The target is an HTH luxR-type domain-containing protein from a Crocinitomicaceae bacterium.

Target sequence: MEAQLPKRQKQVLKLMLAGYTQQEICKLLNLHTNTVSCYKKIIMEKWDAENMVELVLESIKRGYLEIEEEK

Starting minibinder sequence: MSAAEKEEAFDIAFETADILNEVADLAQMKGDRRGQRLYNRVFSKLENNIPGSPDVMLEILEEARRLLKEVEAQ

Predicted complex (target, then binder):
Amino acid sequence: MEAQLPKRQKQVLKLMLAGYTQQEICKLLNLHTNTVSCYKKIIMEKWDAENMVELVLESIKRGYLEIEEEK
Amino acid sequence: MSAAEKEEAFDIAFETADILNEVADLAQMKGDRRGQRLYNRVFSKLENNIPGSPDVMLEILEEARRLLKEVEAQ
């Protein structure tokens, strides 16, 4: 039902959703570039997301990102 | 491959990536060039096999665990 990402992968996802580059994420989390790249690939494969737009949509569906509407 | 097998394979892939990050850190810290080359090979196997079967992913996890022990022993 709920497929919660492990803590470190969730951190990477949230930074990607906040607009940080892969290099910035590596520096912020003290992870190697390959590790961050691999986390992204696993998440995208797990959620069947082929691009960033699809990843954002899945993140909203699963509760990792909330959208605030302003009018 | 079944949904259950995919979930198992993804869990294994996450754990393998975590172990390999530690291998990379440790091999770099110790100047273990062989450890760094082996890290690259195991990491390529991981990345190229996601989402492989749980059996394939377990073999790569075992390689990563063995490599970590080897680098720790340097």

All structures and binding outcomes described here are computed predictions, not measurements.

The first mutant carries N21Q. In the starting design, our initial incumbent, Asn21 on helix 1 hydrogen-bonds to the target's Thr35 and His32 backbone. The mutant ranks level with the incumbent and is set aside. Gln21 keeps both bonds and reaches target Leu31, while binder Asp25 loses a backbone hydrogen bond to His32, so gain and loss may cancel.

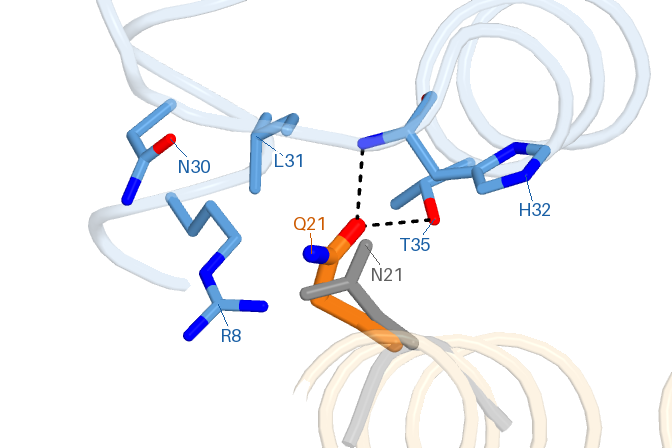
N21Q, with the old side chain gray, the new one orange, and target residues including Leu31, His32 and Thr35 blue. Here and below, any dashes link polar atoms that lie close in one sampled model; a bond that most other predictions lack is treated as absent in the text.

N21S/A24V shortens the same asparagine and enlarges binder Ala24, which rests against target His32. This pair scores far below the incumbent. Val24 still meets His32, but Ser21 touches target Thr35 without either hydrogen bond, and binder Asp25 loses its backbone bond. Serine is probably too short to bridge the site, though valine may share the blame.

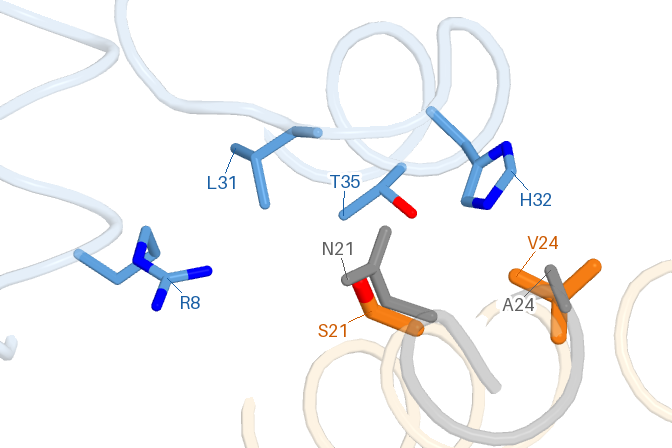
N21S/A24V beside target Leu31, His32 and Thr35.

In A24L/I50A, the alanine beside target His32 grows, while Ile50, a binder loop residue lying on target Ile42, shrinks. The ranking hardly moves, and the incumbent stays. Binder Leu24 and Asp25 both press on His32, whereas Ala50 only grazes target Glu45, and helix 1 loses contacts with target Ile42 and Tyr39. Better packing at one end may offset poorer packing at the other.

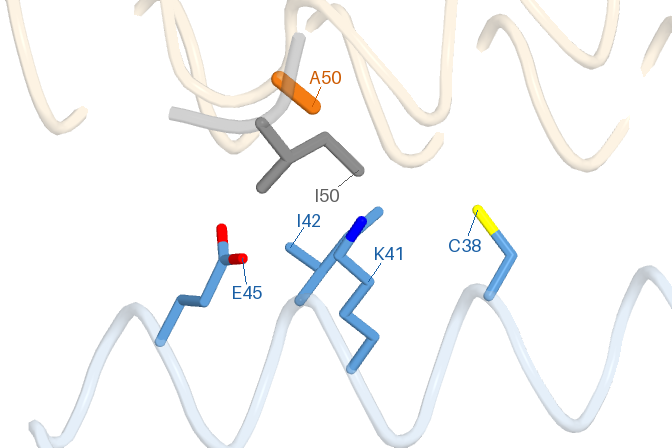
I50A near target Lys41, Ile42 and Glu45.

F10Q/I50F alters that loop residue along with Phe10 on helix 1, which covers target Ile42, Glu45 and Lys46. The mutant ranks lower. Phe50 reaches Ile42 and Glu45, but Gln10 retains only Lys46, and binder Glu7 loses its salt bridge to that lysine. A ring in the loop apparently cannot stand in for one on the helix.

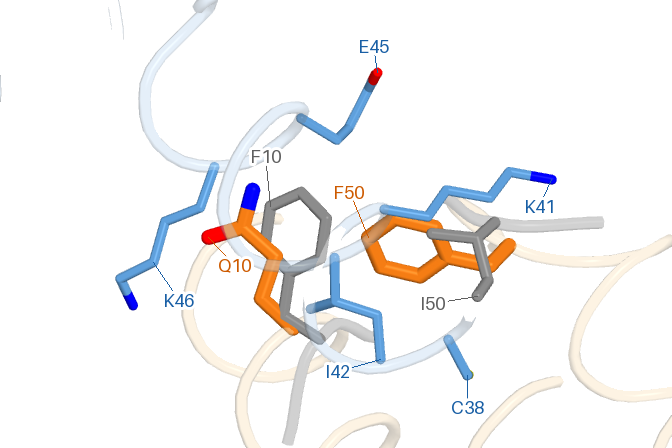
F10Q/I50F with target Ile42, Glu45 and Lys46.

A17W replaces a helix 1 alanine that sits against target Cys38 and Tyr39. It scores far below the incumbent, and the binder can no longer be placed reliably on the target. The likely reason is steric: where two helices approach closely, a methyl group fits and an indole ring does not.

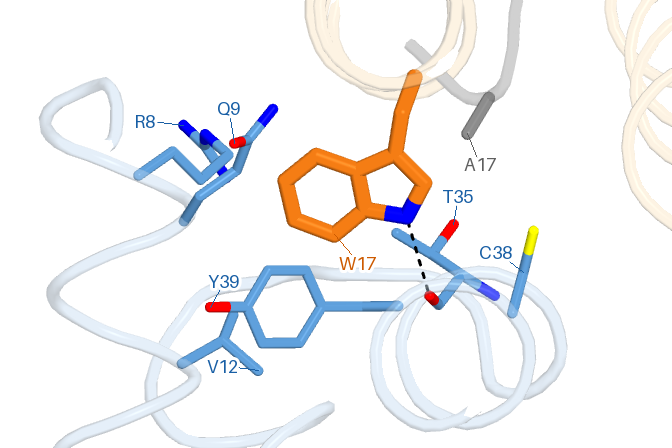
A17W among target Gln9, Thr35, Cys38 and Tyr39.

N21L/F43L/E47P changes the binder's hydrogen-bonding Asn21 and two helix 2 residues: Phe43, which contacts target Asn34 and Cys38, and Glu47, which makes a backbone hydrogen bond with target Lys41. The result ranks far lower, with no dependable binding geometry. A leucine side chain cannot form hydrogen bonds and proline tends to disrupt helices, but the three effects cannot be separated.

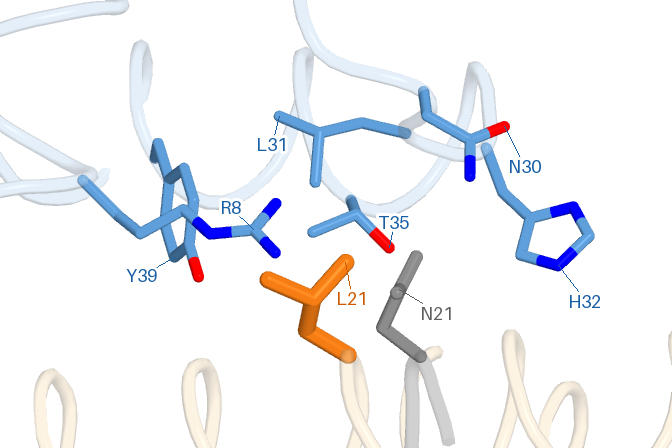
N21L near target Leu31, His32 and Thr35.

K69R exchanges a helix 3 lysine that has no lasting contact with the target. It scores alongside the incumbent and is not kept. Arg69 makes no lasting contact either, which fits a neutral exchange of like charges away from the interface.

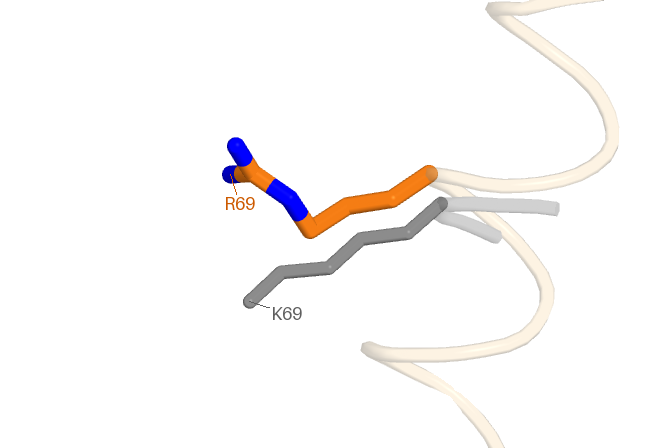
K69R, with no target residue close enough to draw.

N21H puts a ring in place of the binder amide that bonds to target Thr35 and the His32 backbone. The mutant ranks lower. His21 lies against target Leu31, His32 and Thr35 but forms neither hydrogen bond, suggesting that broader contact is a poor substitute for well-aimed polar groups here.

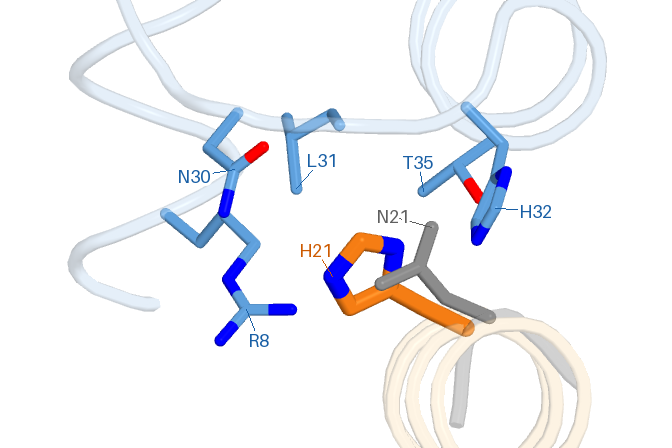
N21H beside target Leu31, His32 and Thr35.

E7W/N21Y places aromatics at that same position and at Glu7, the helix 1 partner of target Lys46. The pair scores far below the incumbent, and the prediction settles on no clear complex. Tryptophan cannot make the salt bridge and tyrosine may be too bulky for the asparagine's site; either could be responsible.

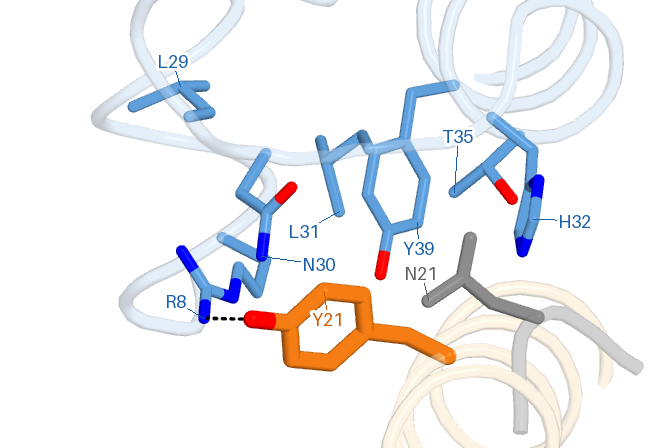
N21Y with target Asn30, Leu31, His32 and Thr35.

E7V/N21Q/F43W replaces the binder's partners for target Lys46, for His32 and Thr35, and for Asn34 and Cys38, respectively. It ranks far lower. Val7 merely brushes target Met1, Gln21 keeps its hydrogen bonds, Trp43 extends to Thr35, and binder Asp25 loses its backbone bond. Since N21Q alone is neutral, suspicion falls on the missing salt bridge, the larger ring, or the combination.

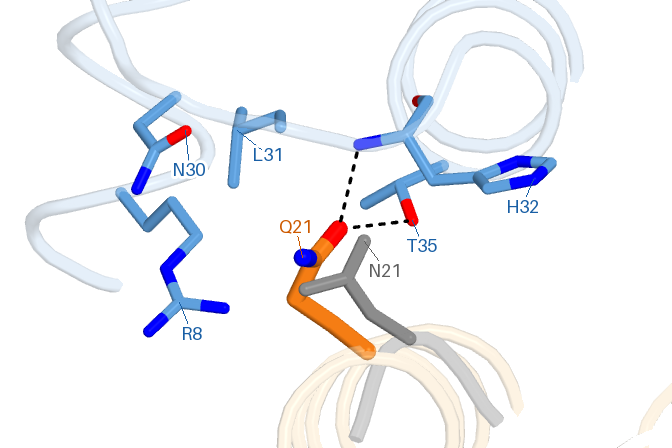
The N21Q replacement of this mutant, near target Leu31, His32 and Thr35.

F10Y/F43L/E47L modifies the binder ring over target Ile42, Glu45 and Lys46, together with the helix 2 residues facing target Asn34, Cys38 and Lys41. This mutant scores below the incumbent. Tyr10 bonds to the Glu45 backbone but leaves Ile42. Leu43 keeps its neighbors, and Leu47 touches Cys38 and Lys41 without the former backbone bond. Reduced cover of the hydrophobic Ile42 is one plausible cost.

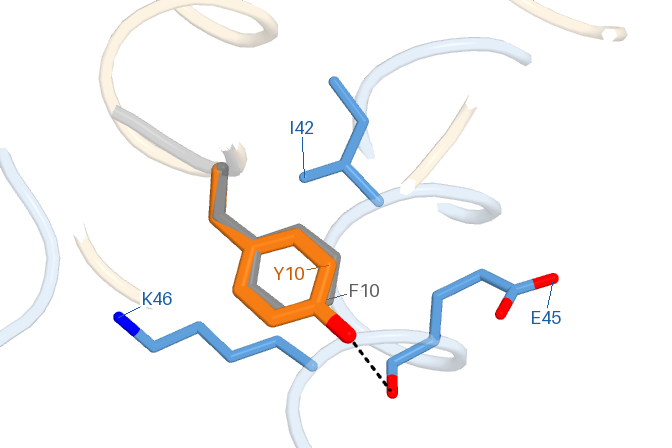
F10Y against target Ile42, Glu45 and Lys46.

K6R concerns a lysine early in helix 1 that has no stable target partner. The ranking is essentially unchanged, so the incumbent remains. Arg6 does form a salt bridge with target Asp48 and a hydrogen bond to the target's Glu45 backbone. Such bonds may add little alone because water competes for the same groups.

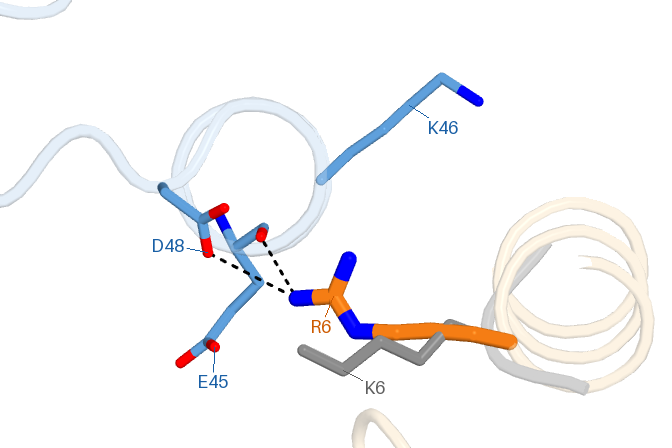
K6R near target Glu45, Lys46 and Asp48.

A13V/F14V/F43W changes binder Ala13, which touches target Ile42; binder Phe14, which lies among target Pro6, Gln9, Tyr39 and Ile42; and binder Phe43, beside target Asn34 and Cys38. The mutant ranks far lower and yields no trustworthy arrangement. Adjacent beta-branched valines could weaken helix 1, and Trp43 has already appeared in one poor mutant, but no cause is isolated.

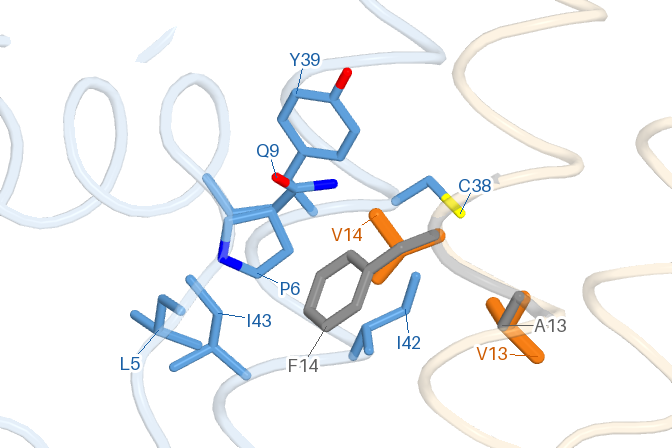
F14V and A13V laid onto the incumbent's pose, with target Pro6, Gln9, Tyr39 and Ile42.

D18V/F43Q/L46W replaces Asp18 on helix 1, hydrogen-bonded to target Tyr39, and the two helix 2 residues that rest on target Cys38. It scores far below the incumbent, and its placement is too uncertain for contacts to be read. Removing a hydrogen-bond acceptor while reshaping the nonpolar patch over Cys38 plausibly spoils the fit.

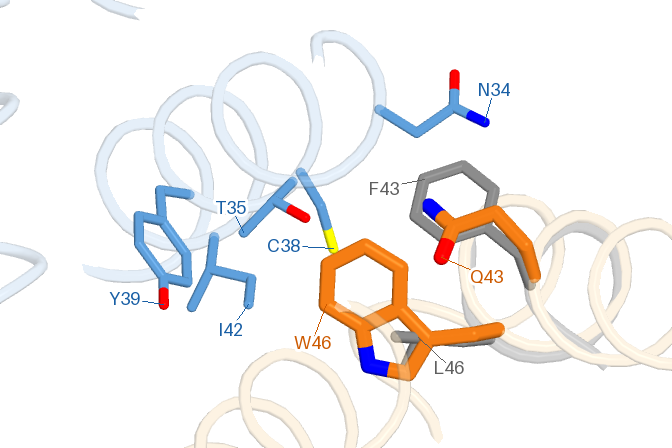
F43Q and L46W laid onto the incumbent's pose, near target Asn34, Cys38 and Tyr39.

K6R/N21Q/M57N combines replacements at binder Lys6 and helix 3 Met57, neither in steady contact with the target, with one at the asparagine bonded to target His32 and Thr35. The mutant ranks higher and becomes the incumbent. Arg6 engages target Asp48 and the Glu45 backbone, Gln21 keeps both hydrogen bonds and adds target Leu31, and Asn57 finds no partner. K6R and N21Q are each neutral alone, so small benefits may be adding up, or Asn57 may act indirectly. The contacts do not settle which.

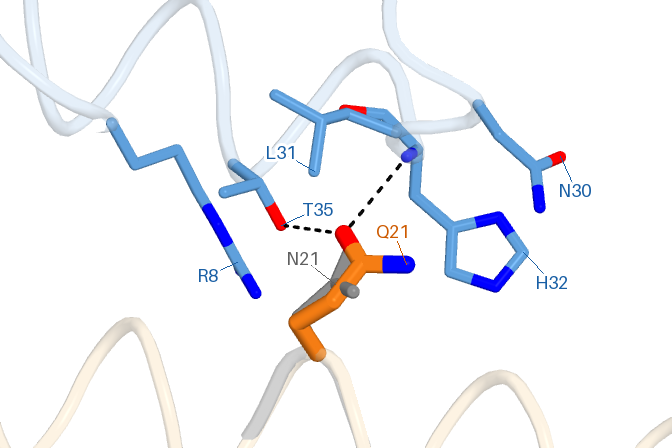
N21Q in the triple mutant, with target Asn30, Leu31, His32 and Thr35.

On this new background, A17Y/A24D/F43N alters the binder residues touching target Tyr39, His32, and Asn34 with Cys38, respectively. It scores far below the incumbent, with no convincing docked structure. As with A17W, a large ring at binder position 17 probably holds the helices apart, although the two polar replacements may also contribute.

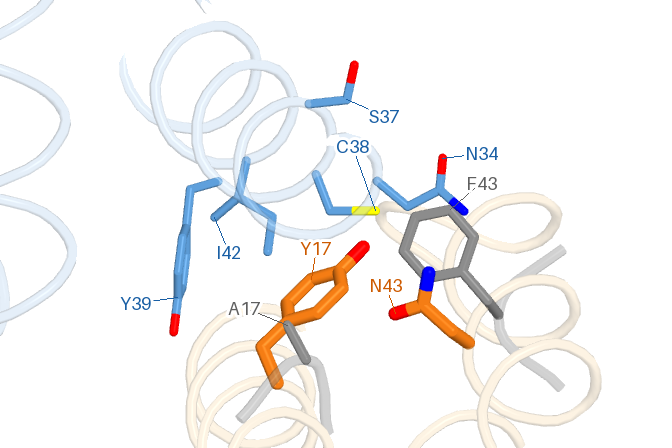
A17Y and F43N near target Asn34, Cys38 and Tyr39.

F14D/Q21D introduces two acids into helix 1. In the incumbent, Phe14 contacts target Leu5, Gln9, Tyr39, Ile42 and Ile43, while Gln21 bonds to target Thr35 and the His32 backbone. The mutant ranks about equally and is not adopted. Asp21 preserves both bonds, Asp14 touches target Pro6 and hydrogen-bonds to Gln9, and binder Glu7 loses its salt bridge. The new polar bond may compensate in part, but the contacts do not fully explain why losing the ring costs so little.

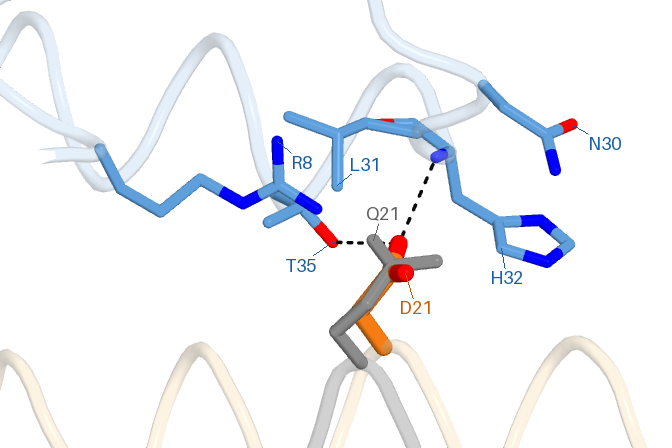
Q21D beside target Leu31, His32 and Thr35.

A13Q lengthens the helix 1 alanine that lies against target Ile42. It scores above the incumbent and is carried forward. Gln13 itself only skims Ile42, but binder Phe14 gains contact with target Pro6, and binder Asp18 gains a hydrogen bond to target Gln9. The benefit therefore seems indirect, perhaps a small shift in how the helix sits.

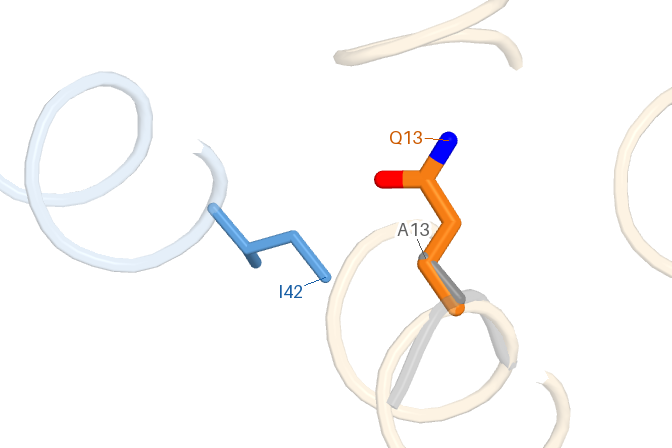
A13Q next to target Ile42.

D11M/A24L places larger nonpolar side chains at two helix 1 sites: Asp11, which lacks a steady target contact, and Ala24, which touches target His32. The mutant ranks higher and takes over as incumbent. Met11 lies on target Pro6 and Leu24 on His32. Nearby, binder Gln21 adds contact with His32 and a bond to the target's Asn30 backbone, and binder Asp25 gains a hydrogen bond to His32. Packing at both sites may steady the helix, though neither replacement is tested alone.

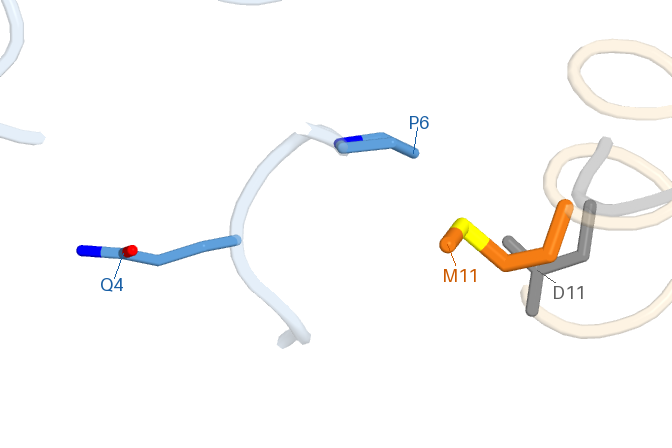
D11M near target Gln4 and Pro6.

The best design overall thus carries K6R/D11M/A13Q/N21Q/A24L/M57N. It scores far above the starting design, and its interface is predicted with confidence.

Final sequence: MSAAEREEAFMIQFETADILQEVLDLAQMKGDRRGQRLYNRVFSKLENNIPGSPDVNLEILEEARRLLKEVEAQ

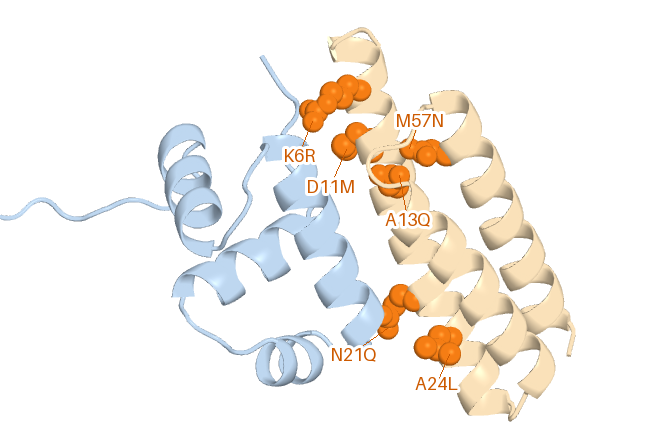
The whole final complex, with the target pale blue, the binder pale orange, and side chains that differ from the start as orange spheres.

For this target, the predictions favor a binder whose first helix carries most of the interface. Binder position 21 is best served by a side chain that hydrogen-bonds to both target Thr35 and the His32 backbone, as Asn, Gln and Asp can. Binder Leu24 and Asp25 add contact with His32, and binder Asp18 bonds to target Gln9 and Tyr39. At the other end, binder Arg6 and Glu7 complement the charges of target Asp48 and Lys46.

Between these polar sites, the favored surface is largely nonpolar: binder Phe10 and Ile50 over target Ile42, binder Phe43 and Leu46 over target Cys38, binder Met11 and Phe14 at target Pro6, and a small binder Ala17 against target Tyr39. Binder position 13 prefers Gln to Ala, and position 14 tolerates Asp, at least alongside Asp21.

The predictions argue most directly against a bulky ring at binder position 17 and against side chains at position 21 that give up its hydrogen bonds. Every mutant replacing binder Glu7, Phe10 or Phe43 also ranks lower, so these are prudent to keep, although that evidence comes only from combined replacements.